Recognition of a maleylpyruvate isomerase domain protein by a nanobody

A tryptophan, set in a loop just after a pair of glutamates, marks this site on the mycothiol-dependent maleylpyruvate isomerase metal-binding domain-containing protein from Actinomycetes. The site also includes a second acidic loop, a glycine-rich loop and several nonpolar side chains.

Target sequence: MEHEFDVLTGIERSVQMVGRLVAGIREEEWPAASPCEEWSVRDVLNHVVGGMRIFVAELTGRAPEAEHEADWLGLDPQGAFTEAAELDLAAWRGSDAMAGMVTISLGTLPASFAAVIHLLELVGHGVDLAVATEQIDLLDERLCEDVLELLAGMGGLDAYRVPGVFGSEVQVDSDALAHARLAGYLGRHAVPAPASVASWEVVAT

Starting nanobody sequence: QLQLVESGGGLVQAGGSMRLSCAASRNISSNAVGWHRQAPGKQRELVAKIGSSRTEYADSVKGRFTISRDNTKNTVYLQMNSLKVEDTAVYYCAARALILGYLYWGQGTQVTVSS

Folding the sequences together gives this model.
């Protein structure tokens, strides 16, 4: 596998993946619980959209319109995502996007490193959304594998597991699907795909 | 790992006041922090939450409880006034990781409100 997985291409693929998931969210699912403890489906997507809008502001030299915790979704969550995703991709495709510094909740960082953070947020919360809305089959498993390889090529995240930034790595079977292995590496318990319904039937006996 | 230590709990008479503290092992000025409680036989519930500038409260405590933070001490507080017997619970603080939203939990502190 090429070590040359391009982070911008990863962001593009992750936005497409999240877009498919968002399009499939049913009206009754917005308040449903997600794998991200105490966040509903709506809360997870709001965090994703807020991150996109903050990066757009930082990459274009503007002050963010609001804090990350603000309500970015309003009355039309799917429309808010679509608009934010379009702006986000345009900003990251800018000719000098990776060359500068950005200021986010982690602090002031090189934009090239912030791009990796953005990719991890998109894919990781994509898994949260897919689990919560029973859309595991729409996850891009190859993208999850490519991200795991990117992280391994960087020497892993251990140098960056500063307390309060990431959760501790969660043990996951090495035979699990890539989305579950990636979620565990990033500190999240991911529920296996719906095709593993046998797991809960075993527990129920 | 980020450690959170709650303190300030104890026994108090109904109508009284108490302040809980949640001390963090590192800077949490950028983390969202919440106070939760679990009464005997009940599920844990969010009581109050503080983000960078926004606070939120459960309806059952609105007007009586105030969440605040002192970033110079890495500490978040819950001021509880006009306490009722039904406020009796173990109170936990939780801080949300900056990336992917993992929750770090403290050990809890007991609050007992006597009539």
């Amino acid at each position: 596998m090429e070590h040359e997985f391009d982070v911008l291409t990863g962001i593009e693929r992750s936005v497409q993946m999240v877009g498919r998931l968002v399009a499939g969210i049913r009206e009754e699912e917005w308040p449903a619980a997600s794998p991200c403890e105490e966040w509903s489906v709506r809360d997870v997507l709001n965090h994703v959209v807020g991150g996109m809008r903050i990066f757009v502001a930082e990459l274009t030299g503007r002050a963010p319109e609001a804090e990350h915790e603000a309500d970015w979704l309003g009355l039309d969550p799917q429309g808010a995502f679509t608009e934010a995703a379009e702006l986000d991709l345009a900003a990251w495709r800018g000719s000098d996007a990776m060359a500068g510094m950005v200021t986010i909740s982690l602090g002031t960082l090189p934009a090239s490193f912030a791009a990796v953070i953005h990719l991890l947020e998109l894919v990781g919360h994509g898994v949260d959304l897919a689990v919560a809305t029973e859309q595991i089959d729409l996850l891009d498993e190859r993208l999850c594998e490519d991200v795991l390889e990117l992280l391994a090529g960087m020497g892993g995240l251990d140098a960056y597991r500063v307390p309060g930034v990431f959760g501790s790595e969660v043990q996951v079977d090495s035979d699990a699907l890539a989305h579950a292995r990636l979620a565990g590496y990033l500190g999240r318990h991911a529920v296996p795909a719906p095709a593993s319904v046998a797991s809960w039937e075993v527990v129920a006996t | 790992q980020l450690q959170l230590v709650e303190s300030g709990g104890g026994l108090v008479q109904a109508g009284g006041s108490m302040r809980l503290s949640c001390a963090a092992s590192r800077n949490i000025s950028s983390n969202a922090v919440g106070w939760h409680r679990q009464a005997p036989g009940k599920q844990r519930e969010l009581v109050a939450k503080i983000g960078s500038s926004r606070t939120e409260y459960a309806d059952s405590v609105k007007g009586r409880f105030t969440i605040s933070r002192d970033n110079t001490k890495n500490t978040v507080y819950l001021q509880m006034n006009s306490l009722k017997v039904e406020d009796t619970a173990v109170y936990y603080c939780a801080a949300r990781a900056l990336i992917l939203g993992y929750l770090y939990w403290g050990q809890g502190t007991q609050v007992t409100v006597s009539s």

The structures and binding outcomes described here are computed predictions, not measurements. Each round makes substitutions in the parent, the best binder so far. Initially, the binder's third recognition loop, CDR3, supplies most of the interface, with support from CDR1, CDR2 and the framework.

1. The first round changes S to E at position 52 in CDR2 and L to K at position 103 in CDR3. The serine hydrogen-bonds to target E67, and the leucine rests against target E37 and E38. The variant ranks worse than the parent. The lysine forms a salt bridge with E38, while the new glutamate sits near the like-charged E67. Either substitution could be responsible.

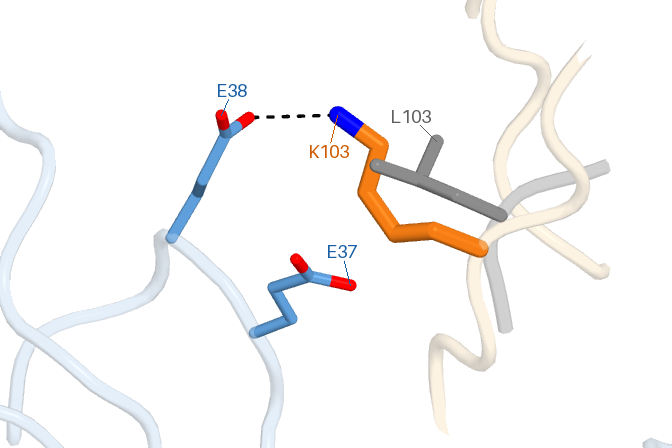
L to K at position 103 is shown with target E37 and E38, the old side chain in gray, the new in orange and target residues in blue. These views use one predicted model apiece and draw its polar contacts as dashes; a bond that most other predictions lack is treated as absent in the text.

2. R to V at position 96 replaces a CDR3 arginine that hydrogen-bonds to the backbone of target E37 and lies against target W39. The design ranks far worse, and no reliable complex emerges. A long, positive side chain probably suits this acidic loop in a way valine cannot.

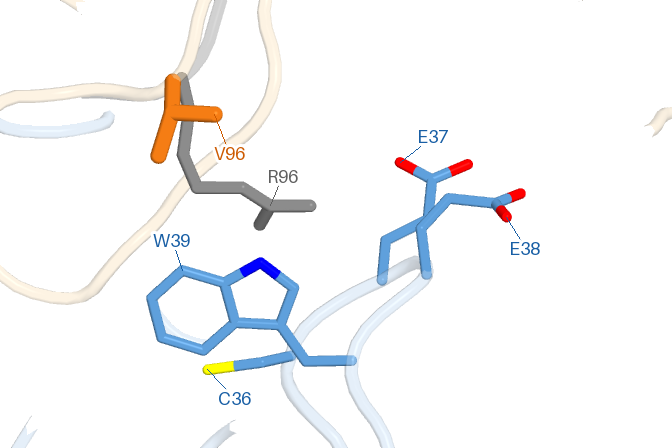
R to V at position 96 appears with target C36 through W39.

3. S to Q at position 52 accompanies R to Y at position 96, replacing partners of target E67 and of target E37 and W39, respectively. The pair underperforms heavily in silico. Its placement is uncertain, but the loss of arginine is the likelier cause, given round 2.

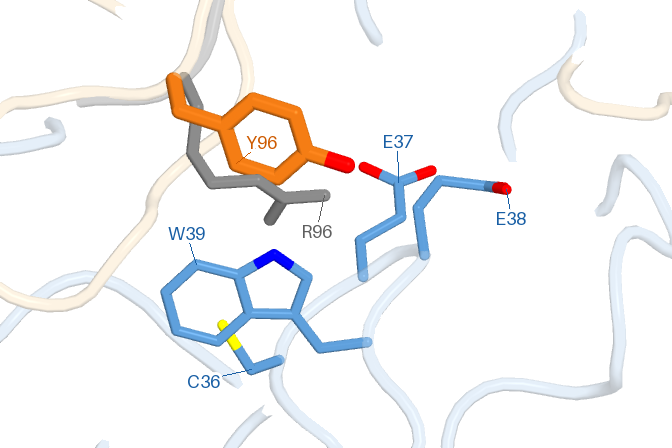
R to Y at position 96 appears with target C36 through W39.

4. Within CDR3, R to I at position 96 joins G to E at position 101. The arginine meets target E37 and W39, while the glycine only grazes target C36, W39 and R188. This variant ranks far worse. No dependable binding mode is found, perhaps because both changes make the binder more negative beside an acidic loop.

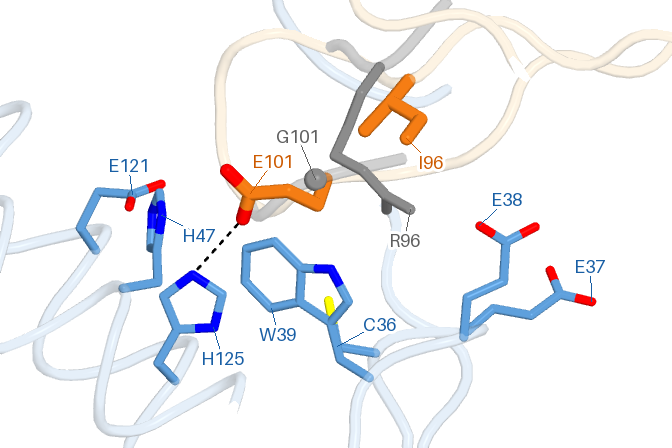
R to I at position 96 and G to E at position 101 appear with target C36 through W39.

5. This round makes N to H at position 31 in CDR1 and A to H at position 97 in CDR3. The asparagine hydrogen-bonds to the backbone of target G164, and the alanine touches target F166. The result falls far below the parent, with no trustworthy placement. One or both rings may crowd the glycine-rich loop.

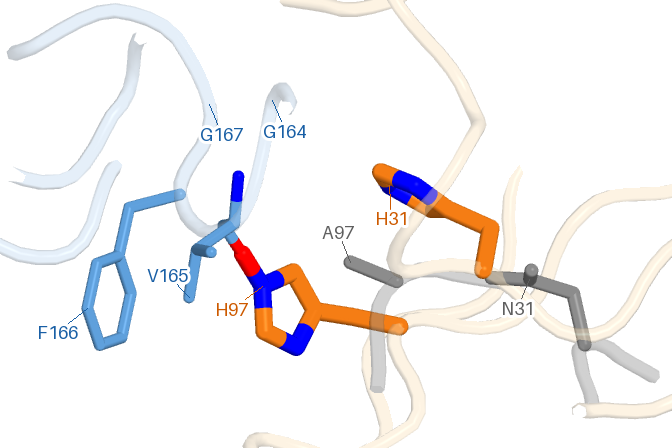
N to H at position 31 and A to H at position 97 appear with target G164 through G167.

6. I to T at position 99 alters a CDR3 residue nestled among target L106, I117, V165 and F166. The ranking is essentially unchanged, and the parent stays. Threonine keeps touching V165 and F166 and hydrogen-bonds to target E121, which may offset the lost nonpolar contact.

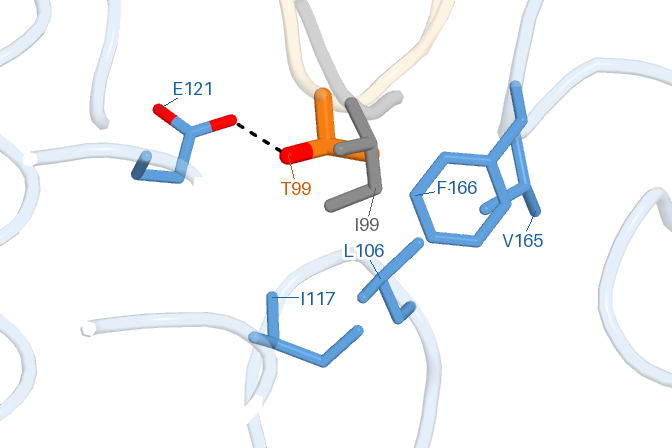
I to T at position 99 appears with target L106, I117, E121, V165 and F166.

7. S to K at position 53 in CDR2 comes with G to L at position 101. The serine hydrogen-bonds to target E67, and the glycine skims target C36, W39 and R188. The design underperforms in silico. Leucine now contacts target C36, W39, H47 and H125, but lysine meets E67 without a hydrogen bond, and binder Y104 loses its bond to target G164. These losses may outweigh the added packing.

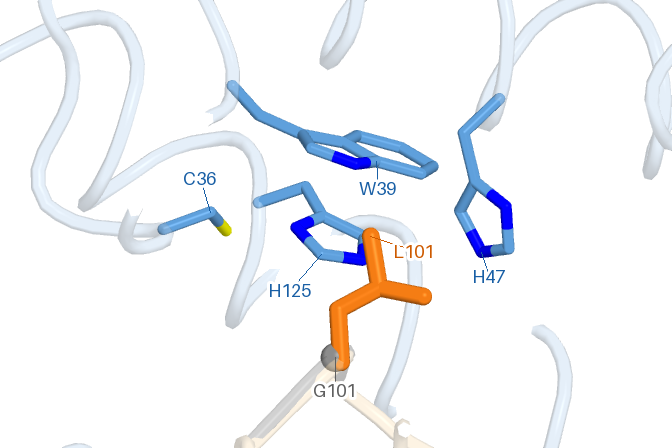
G to L at position 101 appears with target C36, W39, H47 and H125.

8. R to E at position 96 reverses the charge of the residue meeting target E37 and W39. The variant ranks far worse and cannot be placed reliably. Repulsion is plausible, although neutral valine also fares badly, suggesting that arginine's own interactions matter.

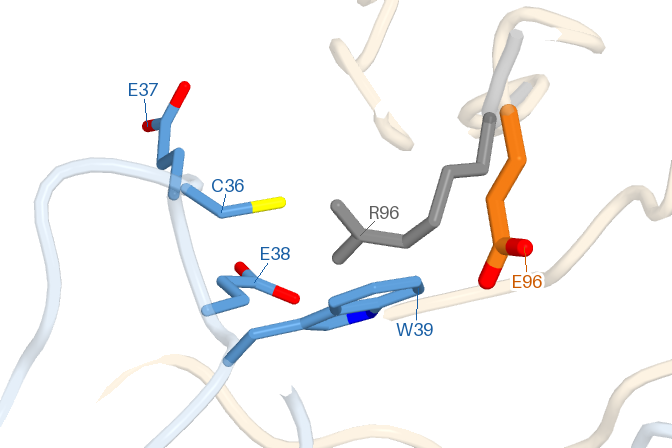
R to E at position 96 appears with target C36 through W39.

9. CDR2 receives S to E at position 52 and R to V at position 54. The serine hydrogen-bonds to target E67, while the arginine only brushes target E67 and E69. The pair outperforms the parent in silico and is carried forward. Both new residues bond to E67 through their backbones, valine also leans on it, and binder A32 gains contact with E69. A better-seated loop may be the reason, though neither substitution is tested alone.

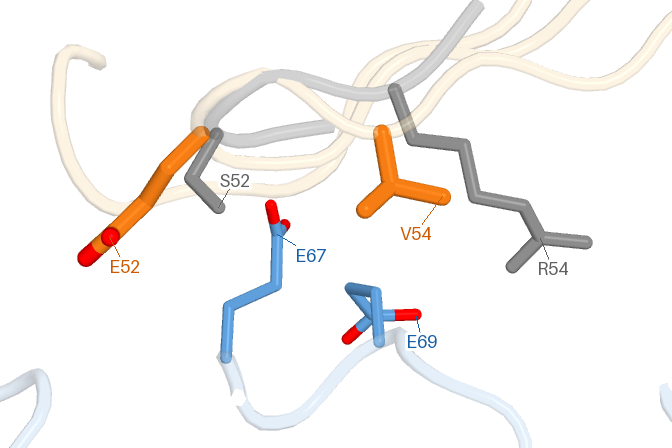
S to E at position 52 and R to V at position 54 appear with target E67 and E69.

10. CDR3 receives L to V at position 100 and Y to E at position 102. The leucine fits against target E121, G124, H125 and L186, and the tyrosine against target G167. This design ranks worse. Valine keeps the backbone bonds to target E121 and R188 but no longer reaches H125, while glutamate trades G167 for target G187 and a salt bridge with R188. Binder Y104 also loses its bond to target G164. The new charge pair apparently cannot compensate.

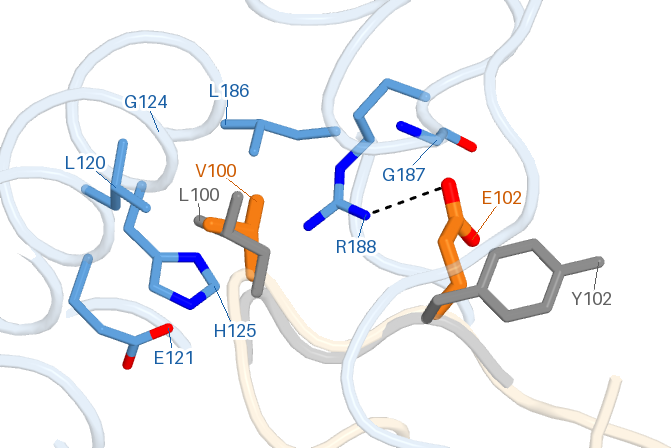
L to V at position 100 and Y to E at position 102 appear with target E121, H125, L186 and R188.

11. L to T at position 98 and I to S at position 99 alter CDR3 neighbors that together cover target S105, L106, I117, V165 and F166. In silico, the combination underperforms. Threonine bonds to the backbone of target G164 and serine to target E121, but packing against L106, I117 and V165 disappears. Two small polar residues probably cover this patch too poorly.

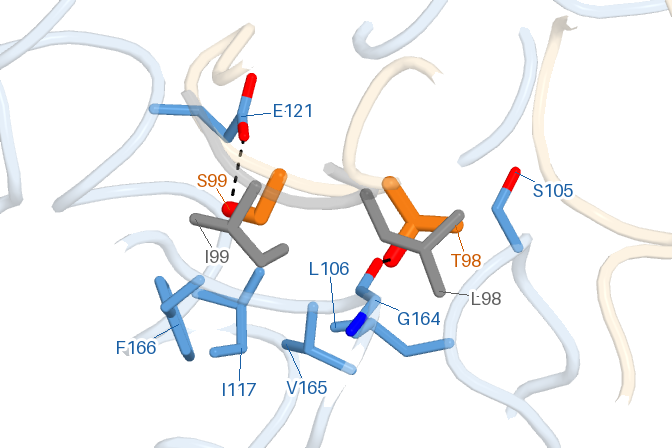
L to T at position 98 and I to S at position 99 appear with target L106, I117, E121 and V165.

12. E to Y at position 56 replaces a CDR2 residue with no lasting target contact. The variant ranks better and becomes the parent. Tyrosine makes no persistent contact either, so the contacts do not explain the gain.

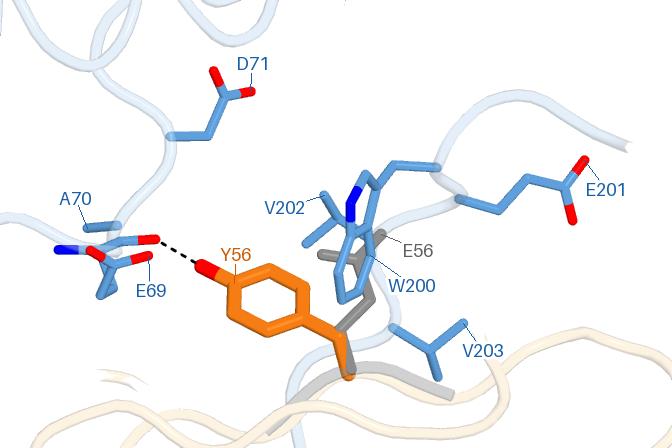
E to Y at position 56 appears with target E69 through D71 and W200 through V203.

13. G to H at position 51 joins T to Y at position 55 in CDR2. The glycine lightly touches target E67 and E69, and the threonine has no consistent partner. The pair ranks worse. Histidine hydrogen-bonds to E69 and tyrosine stays unengaged, while binder A32 loses contact with E69 and binder E52 loses its backbone bond to E67. Added bulk may unseat the loop.

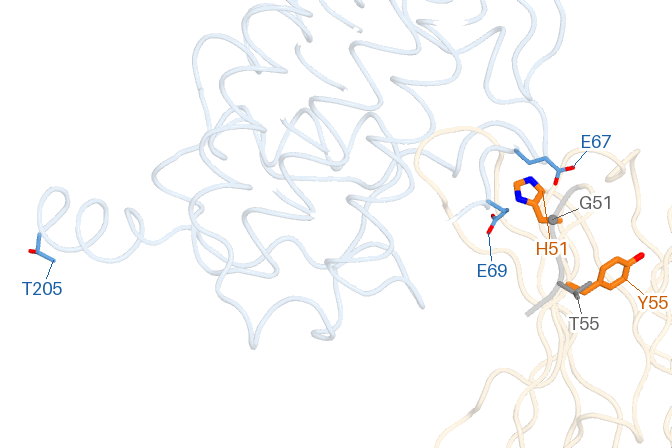
G to H at position 51 and T to Y at position 55 appear with target E67, E69 and T205.

14. A to L at position 32 in CDR1 and Y to R at position 102 replace residues touching target E69 and G167, respectively. The design underperforms by a wide margin in silico. With no credible complex to inspect, the cause is unclear, though leucine may be too large or arginine ill suited near target R188.

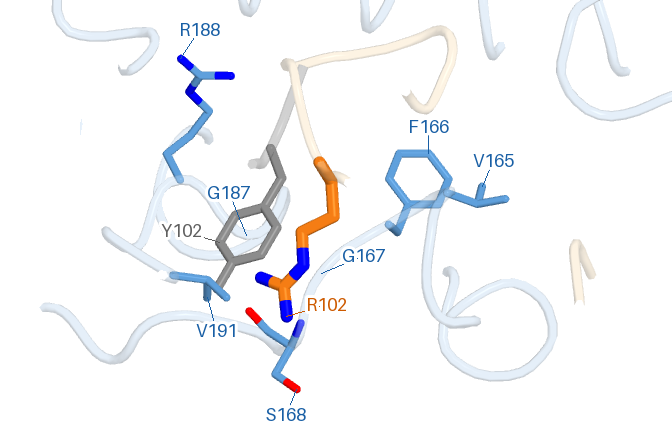
Y to R at position 102 appears with target F166, G167, G187 and R188.

15. R to P at position 26 in CDR1 accompanies L to I at position 98. The arginine rests on target P163, and the leucine on target S105, L106 and V165. The variant ranks about level with the parent, which is retained. Both replacements keep those partners, suggesting some tolerance of shape.

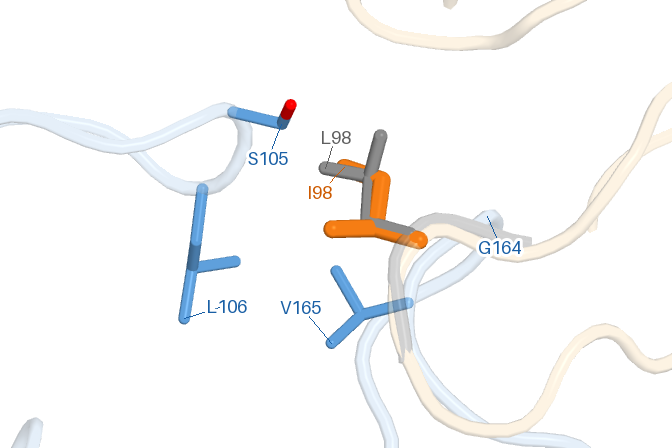
L to I at position 98 appears with target S105, L106, G164 and V165.

16. A to P at position 32 and Y to H at position 102 again replace the residues against target E69 and G167. This pair outperforms the parent in silico and is kept. Both contacts persist, and binder I99 now also touches target E121. Compact rings may refine the fit, but their separate contributions are unknown.

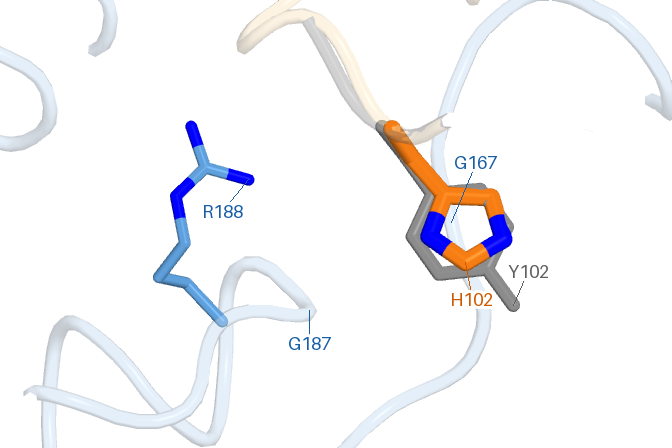
Y to H at position 102 appears with target G167, G187 and R188.

The best design comes from round 16 and carries P32, E52, V54, Y56 and H102. It ranks far better than the start, and its interface is predicted with confidence.

Final nanobody sequence: QLQLVESGGGLVQAGGSMRLSCAASRNISSNPVGWHRQAPGKQRELVAKIGESVTYYADSVKGRFTISRDNTKNTVYLQMNSLKVEDTAVYYCAARALILGHLYWGQGTQVTVSS

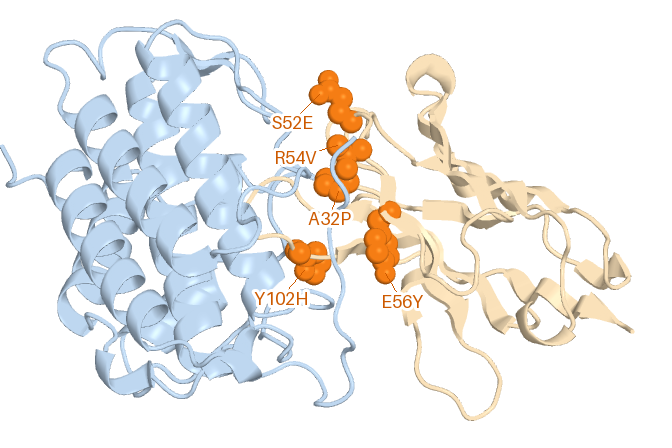
The final complex shows the target in pale blue and the binder in pale orange, with side chains that differ from the start as orange spheres.

Against this target, the predictions favor an interface carried by CDR3. Binder position 96 calls for arginine beside target E37 and W39, since every variant lacking it ranks far worse. Positions 98 to 100 favor sizable aliphatic side chains, with backbone hydrogen bonds to target G164, V165, E121 and R188, although threonine is tolerated at 99. Binder N31 and Y104 add bonds to the backbone of the glycine-rich loop.

Around that core, the favored binder pairs E52 with V54, presenting its CDR2 backbone to target E67, and combines P32 with H102. Tyrosine is preferred to glutamate at 56. The predictions discourage making both 98 and 99 small and polar and, on the weaker evidence of paired substitutions, shortening 100 or enlarging 31, 51, 97 or 101. They do not reward new salt bridges that come at the expense of existing packing and hydrogen bonds.